A binder for this site on a BON domain-containing protein from Hyphomicrobiales has to deal with two kinds of chemistry at once. A helix presents small alanines and Glu72 beside the bulky rings of Trp76 and Phe77, and the chain then loops past Phe79 to the acidic Asp82 and Asp83. Covering nonpolar surface releases water favorably, but burying polar groups is costly unless they find new partners.

Target sequence: MAWWIPGSRDVINGIAVTPPEQDAPILVEEAVRLALEKDPLVDAAQVRVGVRRRVVRLTGWTKTEAIRAAAEADAWFVFSVDDVINEIEVGS

Starting binder, a nanobody: QVQLQESGGGLVQAGGSLRLSCAASGSISSSWKMTWYRQAPGKQREWVATMLSLGYAKYASSVEGRFTLSRDNAKNTVYLQMNSLKPEDTAVYYCNLLQRSSEYWGQGTQVTVSS

A model of the two together, with the target as the first chain:
Amino acid sequence: MAWWIPGSRDVINGIAVTPPEQDAPILVEEAVRLALEKDPLVDAAQVRVGVRRRVVRLTGWTKTEAIRAAAEADAWFVFSVDDVINEIEVGS
Amino acid sequence: QVQLQESGGGLVQAGGSLRLSCAASGSISSSWKMTWYRQAPGKQREWVATMLSLGYAKYASSVEGRFTLSRDNAKNTVYLQMNSLKPEDTAVYYCNLLQRSSEYWGQGTQVTVSS
Repeated sequence: MAWWIPGSRDVINGIAVTPPEQDAPILVEEAVRLALEKDPLVDAAQVRVGVRRRVVRLTGWTKTEAIRAAAEADAWFVFSVDDVINEIEVGS
Repeated sequence: QVQLQESGGGLVQAGGSLRLSCAASGSISSSWKMTWYRQAPGKQREWVATMLSLGYAKYASSVEGRFTLSRDNAKNTVYLQMNSLKPEDTAVYYCNLLQRSSEYWGQGTQVTVSS
């Protein structure tokens, strides 16, 4: 529920707790996809999101490095993300 | 391994300013998330602000406009500039680093804001 709030996975709704989301990678993936969809800089249809044990892997391509970085930031700011591996290719 | 050390806490009157530092030593990744939390006596730990290695930052609504994150990459240090401090900002402030699926915490620095 509070996965849109930036910060540690130990903080839900501004309160530090131990969250159970380590067993729910589909919820992390959905949160990252939504964050990408809400970012006007990012064409979410061209970015693929994979999640395992709170590690997000981004693949696909973007037009510029600035857009690639924006997509990575969107993933990092999802509350329960512990690491982002950015494999997005930049078109030229 | 990574070690984090906070500094810059202290006693300040309401309306004053402090700058906290979180210095990291050890093997620092090119991709990371550093977060400031705070905990007041008898309360649960609260998210304050987050900075990414990419340079992006976000702030809790209670501190937005008053607190600013910055960094010095040569020193592997993130700073939290705290302006217009209020008594409710009184807490122990902790820095947290996430990199390569690992989490690191500092020991905390006390901030006390008197009315």

Numbering runs sequentially along each chain, without an antibody scheme. All structures here are modeled, so read every effect on binding as a prediction. Each mutant is built from and compared with the parent, the best design so far. Substitutions are always in the binder, and the residues they touch are the target's.

## Mutant 1: positions 33, 52 and 58

We change lysine 33 to tryptophan, leucine 52 to isoleucine and lysine 58 to methionine. Lys33 lies against the target's Trp76 and hydrogen-bonds to the backbone of Trp76 and Val81. Leu52 touches Ala73, Trp76 and Phe77, and Lys58 touches Phe77.

It seems from the prediction that this mutant binds far less strongly than the parent. No reliable complex emerges. Losing the amine at 33 may matter, but we cannot separate three simultaneous changes.

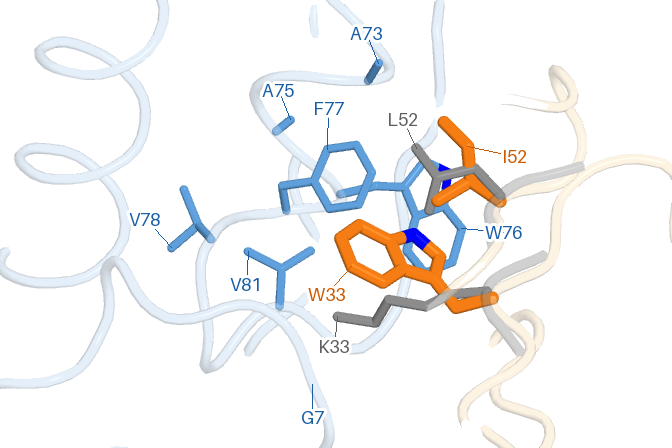
Lysine 33 to tryptophan and leucine 52 to isoleucine, overlaid on the parent's pose near Ala73, Trp76 and Phe77, with old side chains gray, new ones orange and target residues blue. Dashes in these pictures mark polar contacts in a single prediction; the text goes by what most predictions agree on, which may be fewer bonds.

## Mutant 2: position 100

Next comes arginine 100 to tyrosine, in CDR3. Arg100 only grazes the target's Asp83.

Provided tyrosine is present, the binder's predicted hold loosens greatly. The model cannot place the binder with confidence. So faint a contact does not explain this, although positive charge near the target's aspartates may help at a distance.

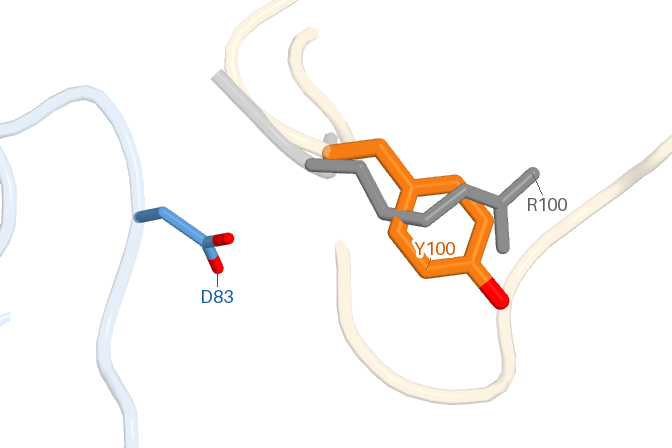
Arginine 100 to tyrosine, beside the target's Asp83.

## Mutant 3: positions 31 and 54

Serine 31 to isoleucine is paired with leucine 54 to tyrosine. Ser31 hydrogen-bonds to the target's Glu72 and Trp76, while Leu54 rests on Glu72 and Ala73.

If both go ahead, the parent is expected to be much the better binder. The binding mode becomes uncertain. Isoleucine has no hydroxyl to make serine's bonds, and tyrosine adds bulk, so either could be responsible.

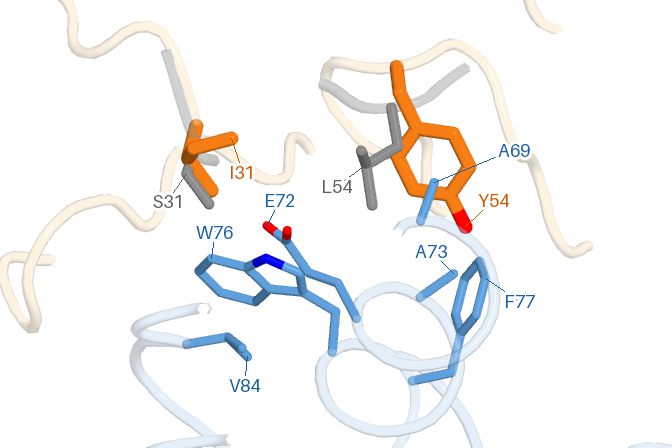
Serine 31 to isoleucine and leucine 54 to tyrosine, overlaid on the parent's pose near Glu72, Ala73 and Trp76.

## Mutant 4: positions 33 and 100

Here we make lysine 33 to phenylalanine and arginine 100 to leucine. Lys33 bonds to the target backbone at Trp76 and Val81, and Arg100 brushes Asp83.

Judged against the parent, the modeled hold is far looser. There is no dependable structure to inspect. Two positive, hydrogen-donating side chains become hydrocarbon, which plausibly suits this oxygen-rich region poorly.

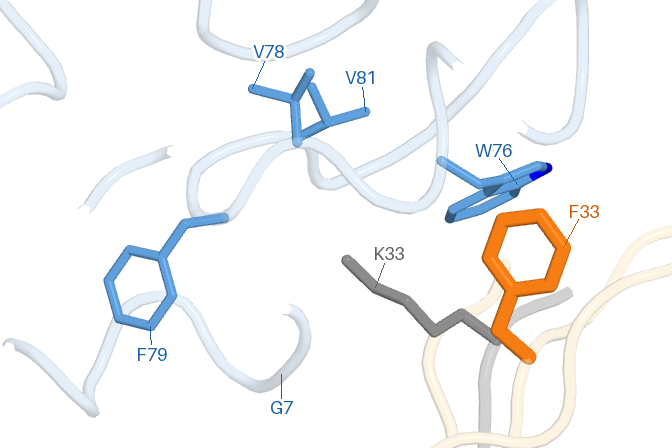
Lysine 33 to phenylalanine, overlaid on the parent's pose near Trp76, Phe79 and Val81.

## Mutant 5: positions 54 and 58

Leucine 54 to isoleucine accompanies lysine 58 to arginine, both in CDR2. Leu54 covers the target's Glu72 and Ala73, and Lys58 leans on Phe77.

This mutant appears, by computation, to bind more strongly, and it becomes the parent. The binder shifts: Ile54 additionally reaches Ala69, while Arg58 stays on Phe77. The binder's Ser31 gains a bond to the Val84 backbone, Tyr56 meets Ala70 and Leu98 meets Trp76, though Lys33 loses its bond to Val81. Better seating along the helix is a likely reason, but neither substitution can claim it alone.

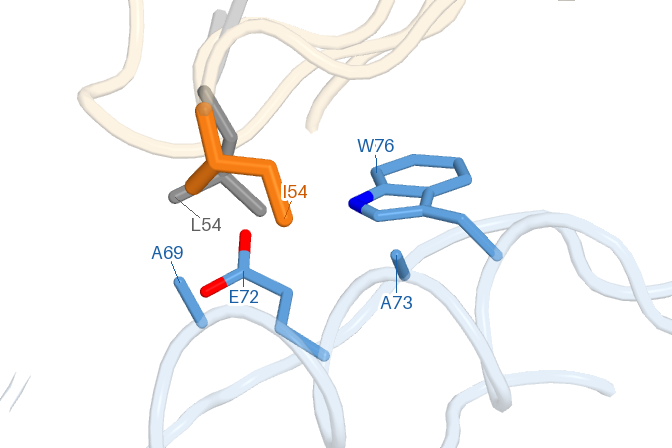
Leucine 54 to isoleucine, with Ala69, Glu72 and Ala73.

## Mutant 6: positions 50 and 100

We combine threonine 50 to arginine with arginine 100 to threonine. Thr50 sits against the target's Phe77, and Arg100 skims Asp82 and Asp83.

With these present, the predicted grip weakens sharply. No convincing arrangement is found. Net charge is unchanged, so its placement may matter, or a long arginine may crowd Phe77.

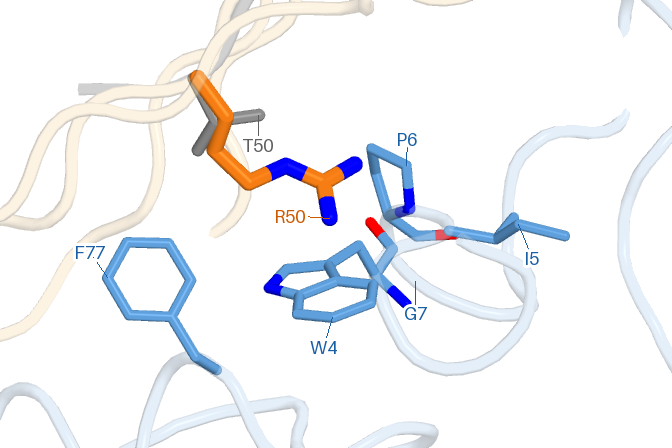
Threonine 50 to arginine, overlaid on the parent's pose near Ile5, Pro6 and Phe77.

## Mutant 7: positions 52, 54 and 98

The substitutions are leucine 52 to phenylalanine, isoleucine 54 to tyrosine and leucine 98 to tryptophan. On the target, Leu52 touches Ala73, Trp76 and Phe77; Ile54 touches Ala69, Glu72 and Ala73; and Leu98 touches Trp76 and Asp82.

If all three go ahead, the parent remains by far the better predicted binder. The model settles on no trustworthy complex. Three added rings may overfill the interface, though no single one can be blamed.

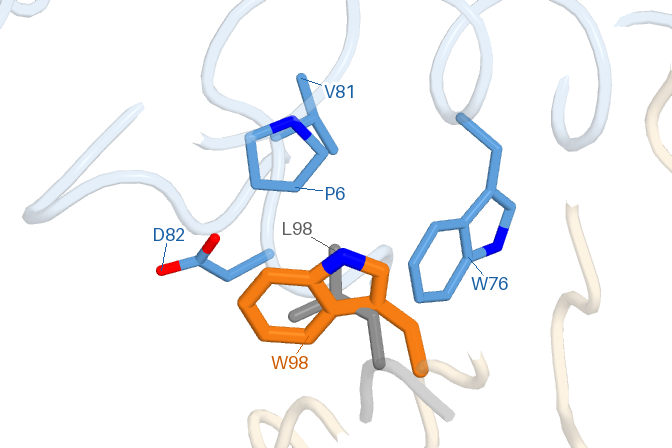
Leucine 98 to tryptophan, with Trp76, Val81 and Asp82.

## Mutant 8: position 101

Consider serine 101 to glycine. The backbone of Ser101 hydrogen-bonds to that of the target's Asp82.

Compared with the parent, the computed hold is looser. Gly101 scarcely reaches Asp82 and Asp83, and the binder's Ser31 loses its bond to Trp76. Glycine allows more backbone conformations, which may let this particular loop drift.

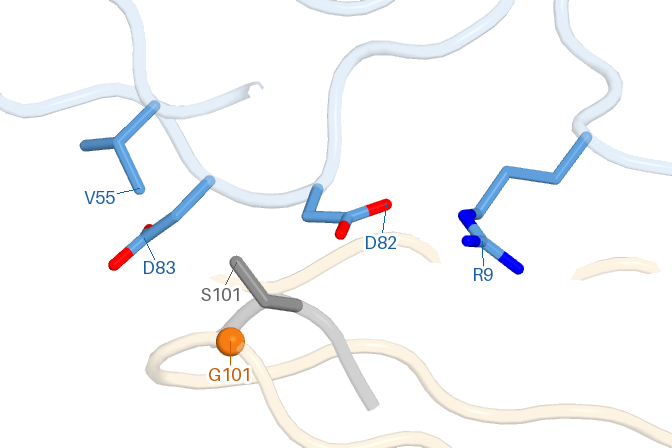
Serine 101 to glycine, with Arg9, Asp82 and Asp83.

## Mutant 9: positions 33, 98 and 101

Now we make lysine 33 to arginine, leucine 98 to valine and serine 101 to glycine. Lys33 rests on the target's Trp76, Leu98 touches Trp76 and Asp82, and Ser101 pairs with the Asp82 backbone.

It seems that this mutant binds more strongly in the model, and all three substitutions carry forward. Arg33 hydrogen-bonds to the backbone of Trp76, Val78, Phe79 and Val81, and lies against Trp76 and Phe79. Val98 and Gly101 preserve their predecessors' contacts.

As the binder resettles, its Trp47 and Thr50 reach Phe79, and Tyr56 trades packing on Ala70 for a bond to that residue's backbone. The Ser31 bond to Val84 and the Ile54 contact with Ala69 disappear. Arginine's guanidinium group can serve several carbonyl oxygens at once, an attractive explanation, although it is not tested alone. Notice that glycine's effect apparently depends on its neighbors.

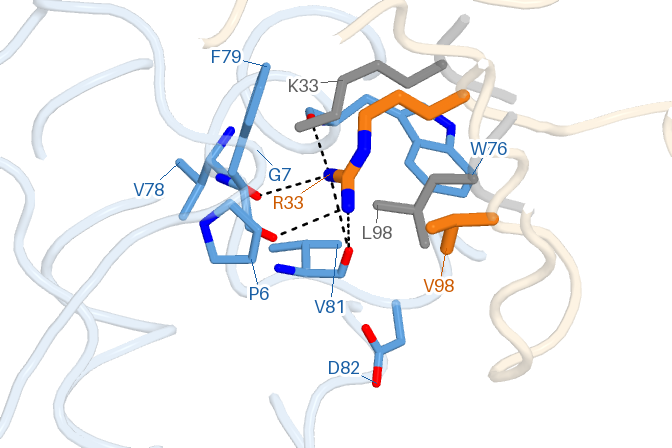
Lysine 33 to arginine and leucine 98 to valine, with Trp76, Val78, Phe79, Val81 and Asp82.

## Mutant 10: positions 58 and 100

Arginine 58 to leucine joins arginine 100 to lysine. Arg58 contacts the target's Phe77, and Arg100 lightly touches Asp82 and Asp83.

Provided both are present, the hold is expected to loosen drastically. The binder's placement is unresolved. Lysine keeps the charge at 100, so either charge alone is insufficient there or the change at 58 is costly.

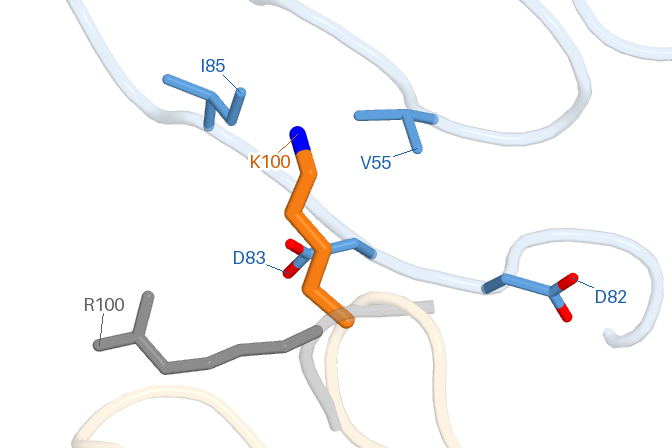
Arginine 100 to lysine, overlaid on the parent's pose near Asp82 and Asp83.

## Mutant 11: position 98

We turn to valine 98 to aspartate. Val98 nestles against the target's Trp76 and Asp82.

If this goes ahead, the parent is predicted to bind much better. Asp98 lands close to Asp82, and the binder moves, losing hydrogen bonds from Ser31 to Trp76, Tyr56 to Ala70 and Gly101 to Asp82. Repulsion between the two carboxylates is the likely cause.

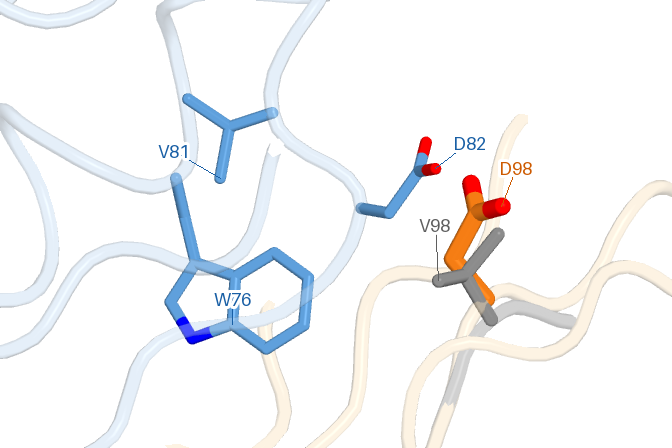
Valine 98 to aspartate, with Trp76, Val81 and Asp82.

## Mutant 12: positions 52, 54 and 56

This mutant has leucine 52 to isoleucine, isoleucine 54 to tyrosine and tyrosine 56 to leucine. Leu52 touches the target's Ala73, Trp76 and Phe77, and Ile54 touches Glu72 and Ala73. Tyr56 spans Ala69, Ala73 and Phe77 and bonds to the Ala70 backbone.

Judged against the parent, its predicted hold is looser. In a shifted complex, Ile52 keeps the same partners, and Tyr54 contacts Ala69 and bonds to Glu72 but leaves Ala73. Leu56 retains only Phe77. Lost coverage of the helix may outweigh the new hydrogen bond.

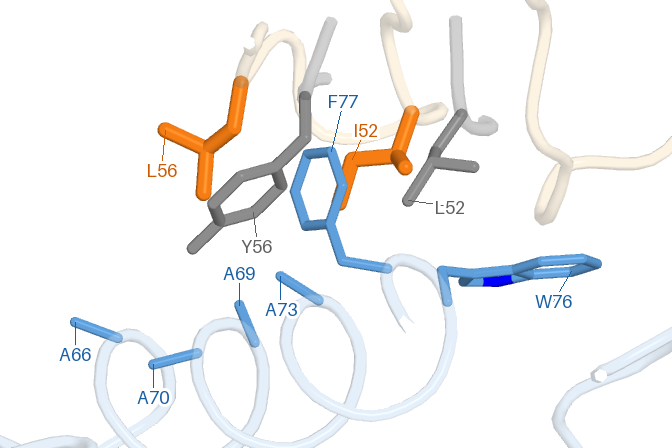
Leucine 52 to isoleucine and tyrosine 56 to leucine, with Ala69, Ala70, Ala73, Trp76 and Phe77.

## Mutant 13: position 33

Take arginine 33 to serine. Arg33 bonds to the target backbone at Trp76, Val78, Phe79 and Val81.

The serine mutant appears to bind far less strongly in the prediction. It yields no credible complex. Serine can donate a hydrogen bond, but it is uncharged and probably too short to reach these carbonyls.

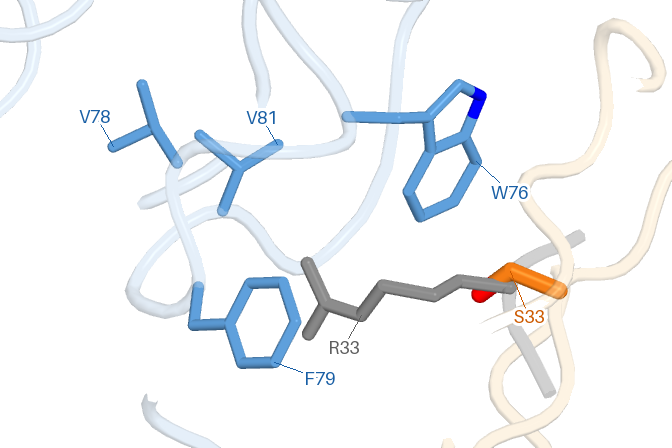
Arginine 33 to serine, overlaid on the parent's pose near Trp76, Val78, Phe79 and Val81.

## Mutant 14: position 54

The substitution is isoleucine 54 to valine. Ile54 lies on the target's Glu72 and Ala73.

Provided valine is present, the modeled hold tightens, and this mutant becomes the parent. Val54 keeps both contacts and adds Ala69. The binder's Ser31 regains its bond to the Val84 backbone, while Tyr56 exchanges its Ala69 contact and Ala70 bond for packing on Ala70. Removing one carbon probably lets the loop fit the helix more closely.

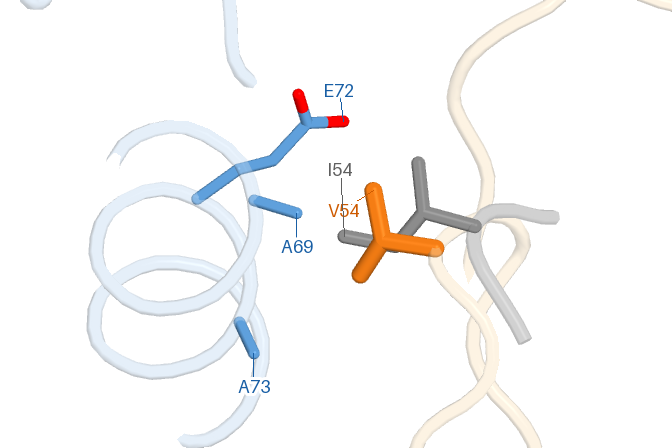
Isoleucine 54 to valine, with Ala69, Glu72 and Ala73.

## Mutant 15: positions 33, 52 and 103

We make arginine 33 to tyrosine, leucine 52 to isoleucine and glutamate 103 to aspartate. Arg33 binds the target backbone between Trp76 and Val81, Leu52 touches Ala73, Trp76 and Phe77, and Glu103 forms a salt bridge with Arg9.

If these go ahead, the parent is computed to be much the stronger binder. No reliable geometry results. Tyrosine may forfeit the backbone bonds, and the shorter aspartate may strain the bridge, but their effects are confounded.

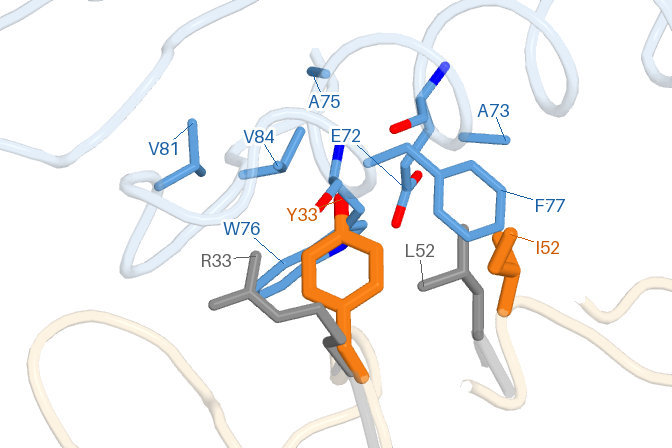
Arginine 33 to tyrosine and leucine 52 to isoleucine, overlaid on the parent's pose near Ala73, Trp76, Phe77 and Val81.

## Mutant 16: position 33

Here arginine 33 to tyrosine stands alone. Besides its backbone bonds, Arg33 lies against the target's Trp76 and Phe79.

Relative to the parent, the predicted hold is far looser. The complex is again undefined, so this substitution suffices to cause such a loss. An aromatic ring with one hydroxyl apparently cannot replace a flexible, positively charged donor.

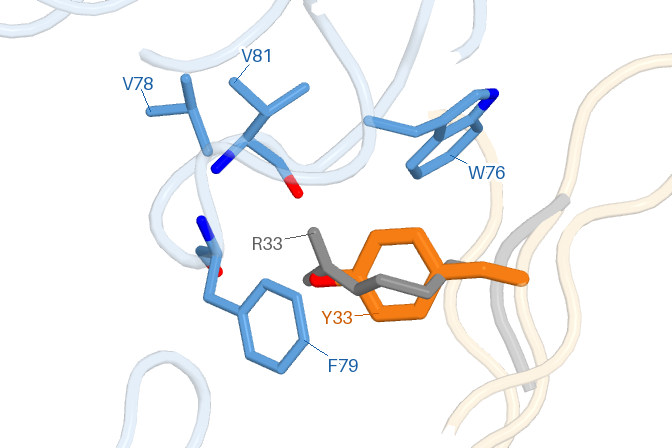
Arginine 33 to tyrosine, overlaid on the parent's pose near Trp76, Val78, Phe79 and Val81.

## The resulting design

The best design overall is mutant 14, which carries Arg33, Val54, Arg58, Val98 and Gly101. Its interface is modeled with confidence, and it is predicted to bind far better than the starting nanobody.

Final sequence: QVQLQESGGGLVQAGGSLRLSCAASGSISSSWRMTWYRQAPGKQREWVATMLSVGYARYASSVEGRFTLSRDNAKNTVYLQMNSLKPEDTAVYYCNLVQRGSEYWGQGTQVTVSS

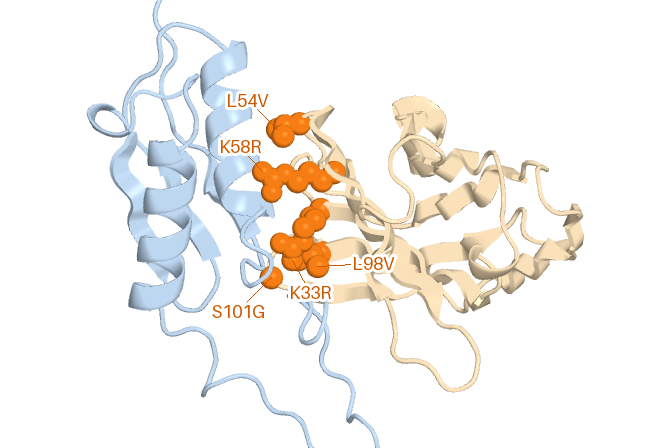
The final complex, with the target pale blue, the binder pale orange and side chains that differ from the start as orange spheres.

## What this target wants

The predictions favor a long, positive hydrogen-bond donor at binder position 33, with arginine serving the target backbone at Trp76, Val78, Phe79 and Val81. Along the helix they favor compact valine at 54, with Thr50, Leu52, Tyr56 and Arg58 gathered around the target's Phe77, although those four are never varied singly.

The favored design also has a small hydroxyl at 31 for the target's Glu72, Trp76 and Val84, a modest nonpolar side chain at 98, a backbone bond from 101 to Asp82, and glutamate at 103 opposite Arg9. Glycine at 101 is supported only alongside Arg33 and Val98.

The predictions disfavor serine or aromatic rings at 33 and negative charge at 98. They also argue for caution over tyrosine at 54, tested only in combination, and for keeping Arg100: its contacts are slight, yet every mutant that replaces it is predicted to bind far worse.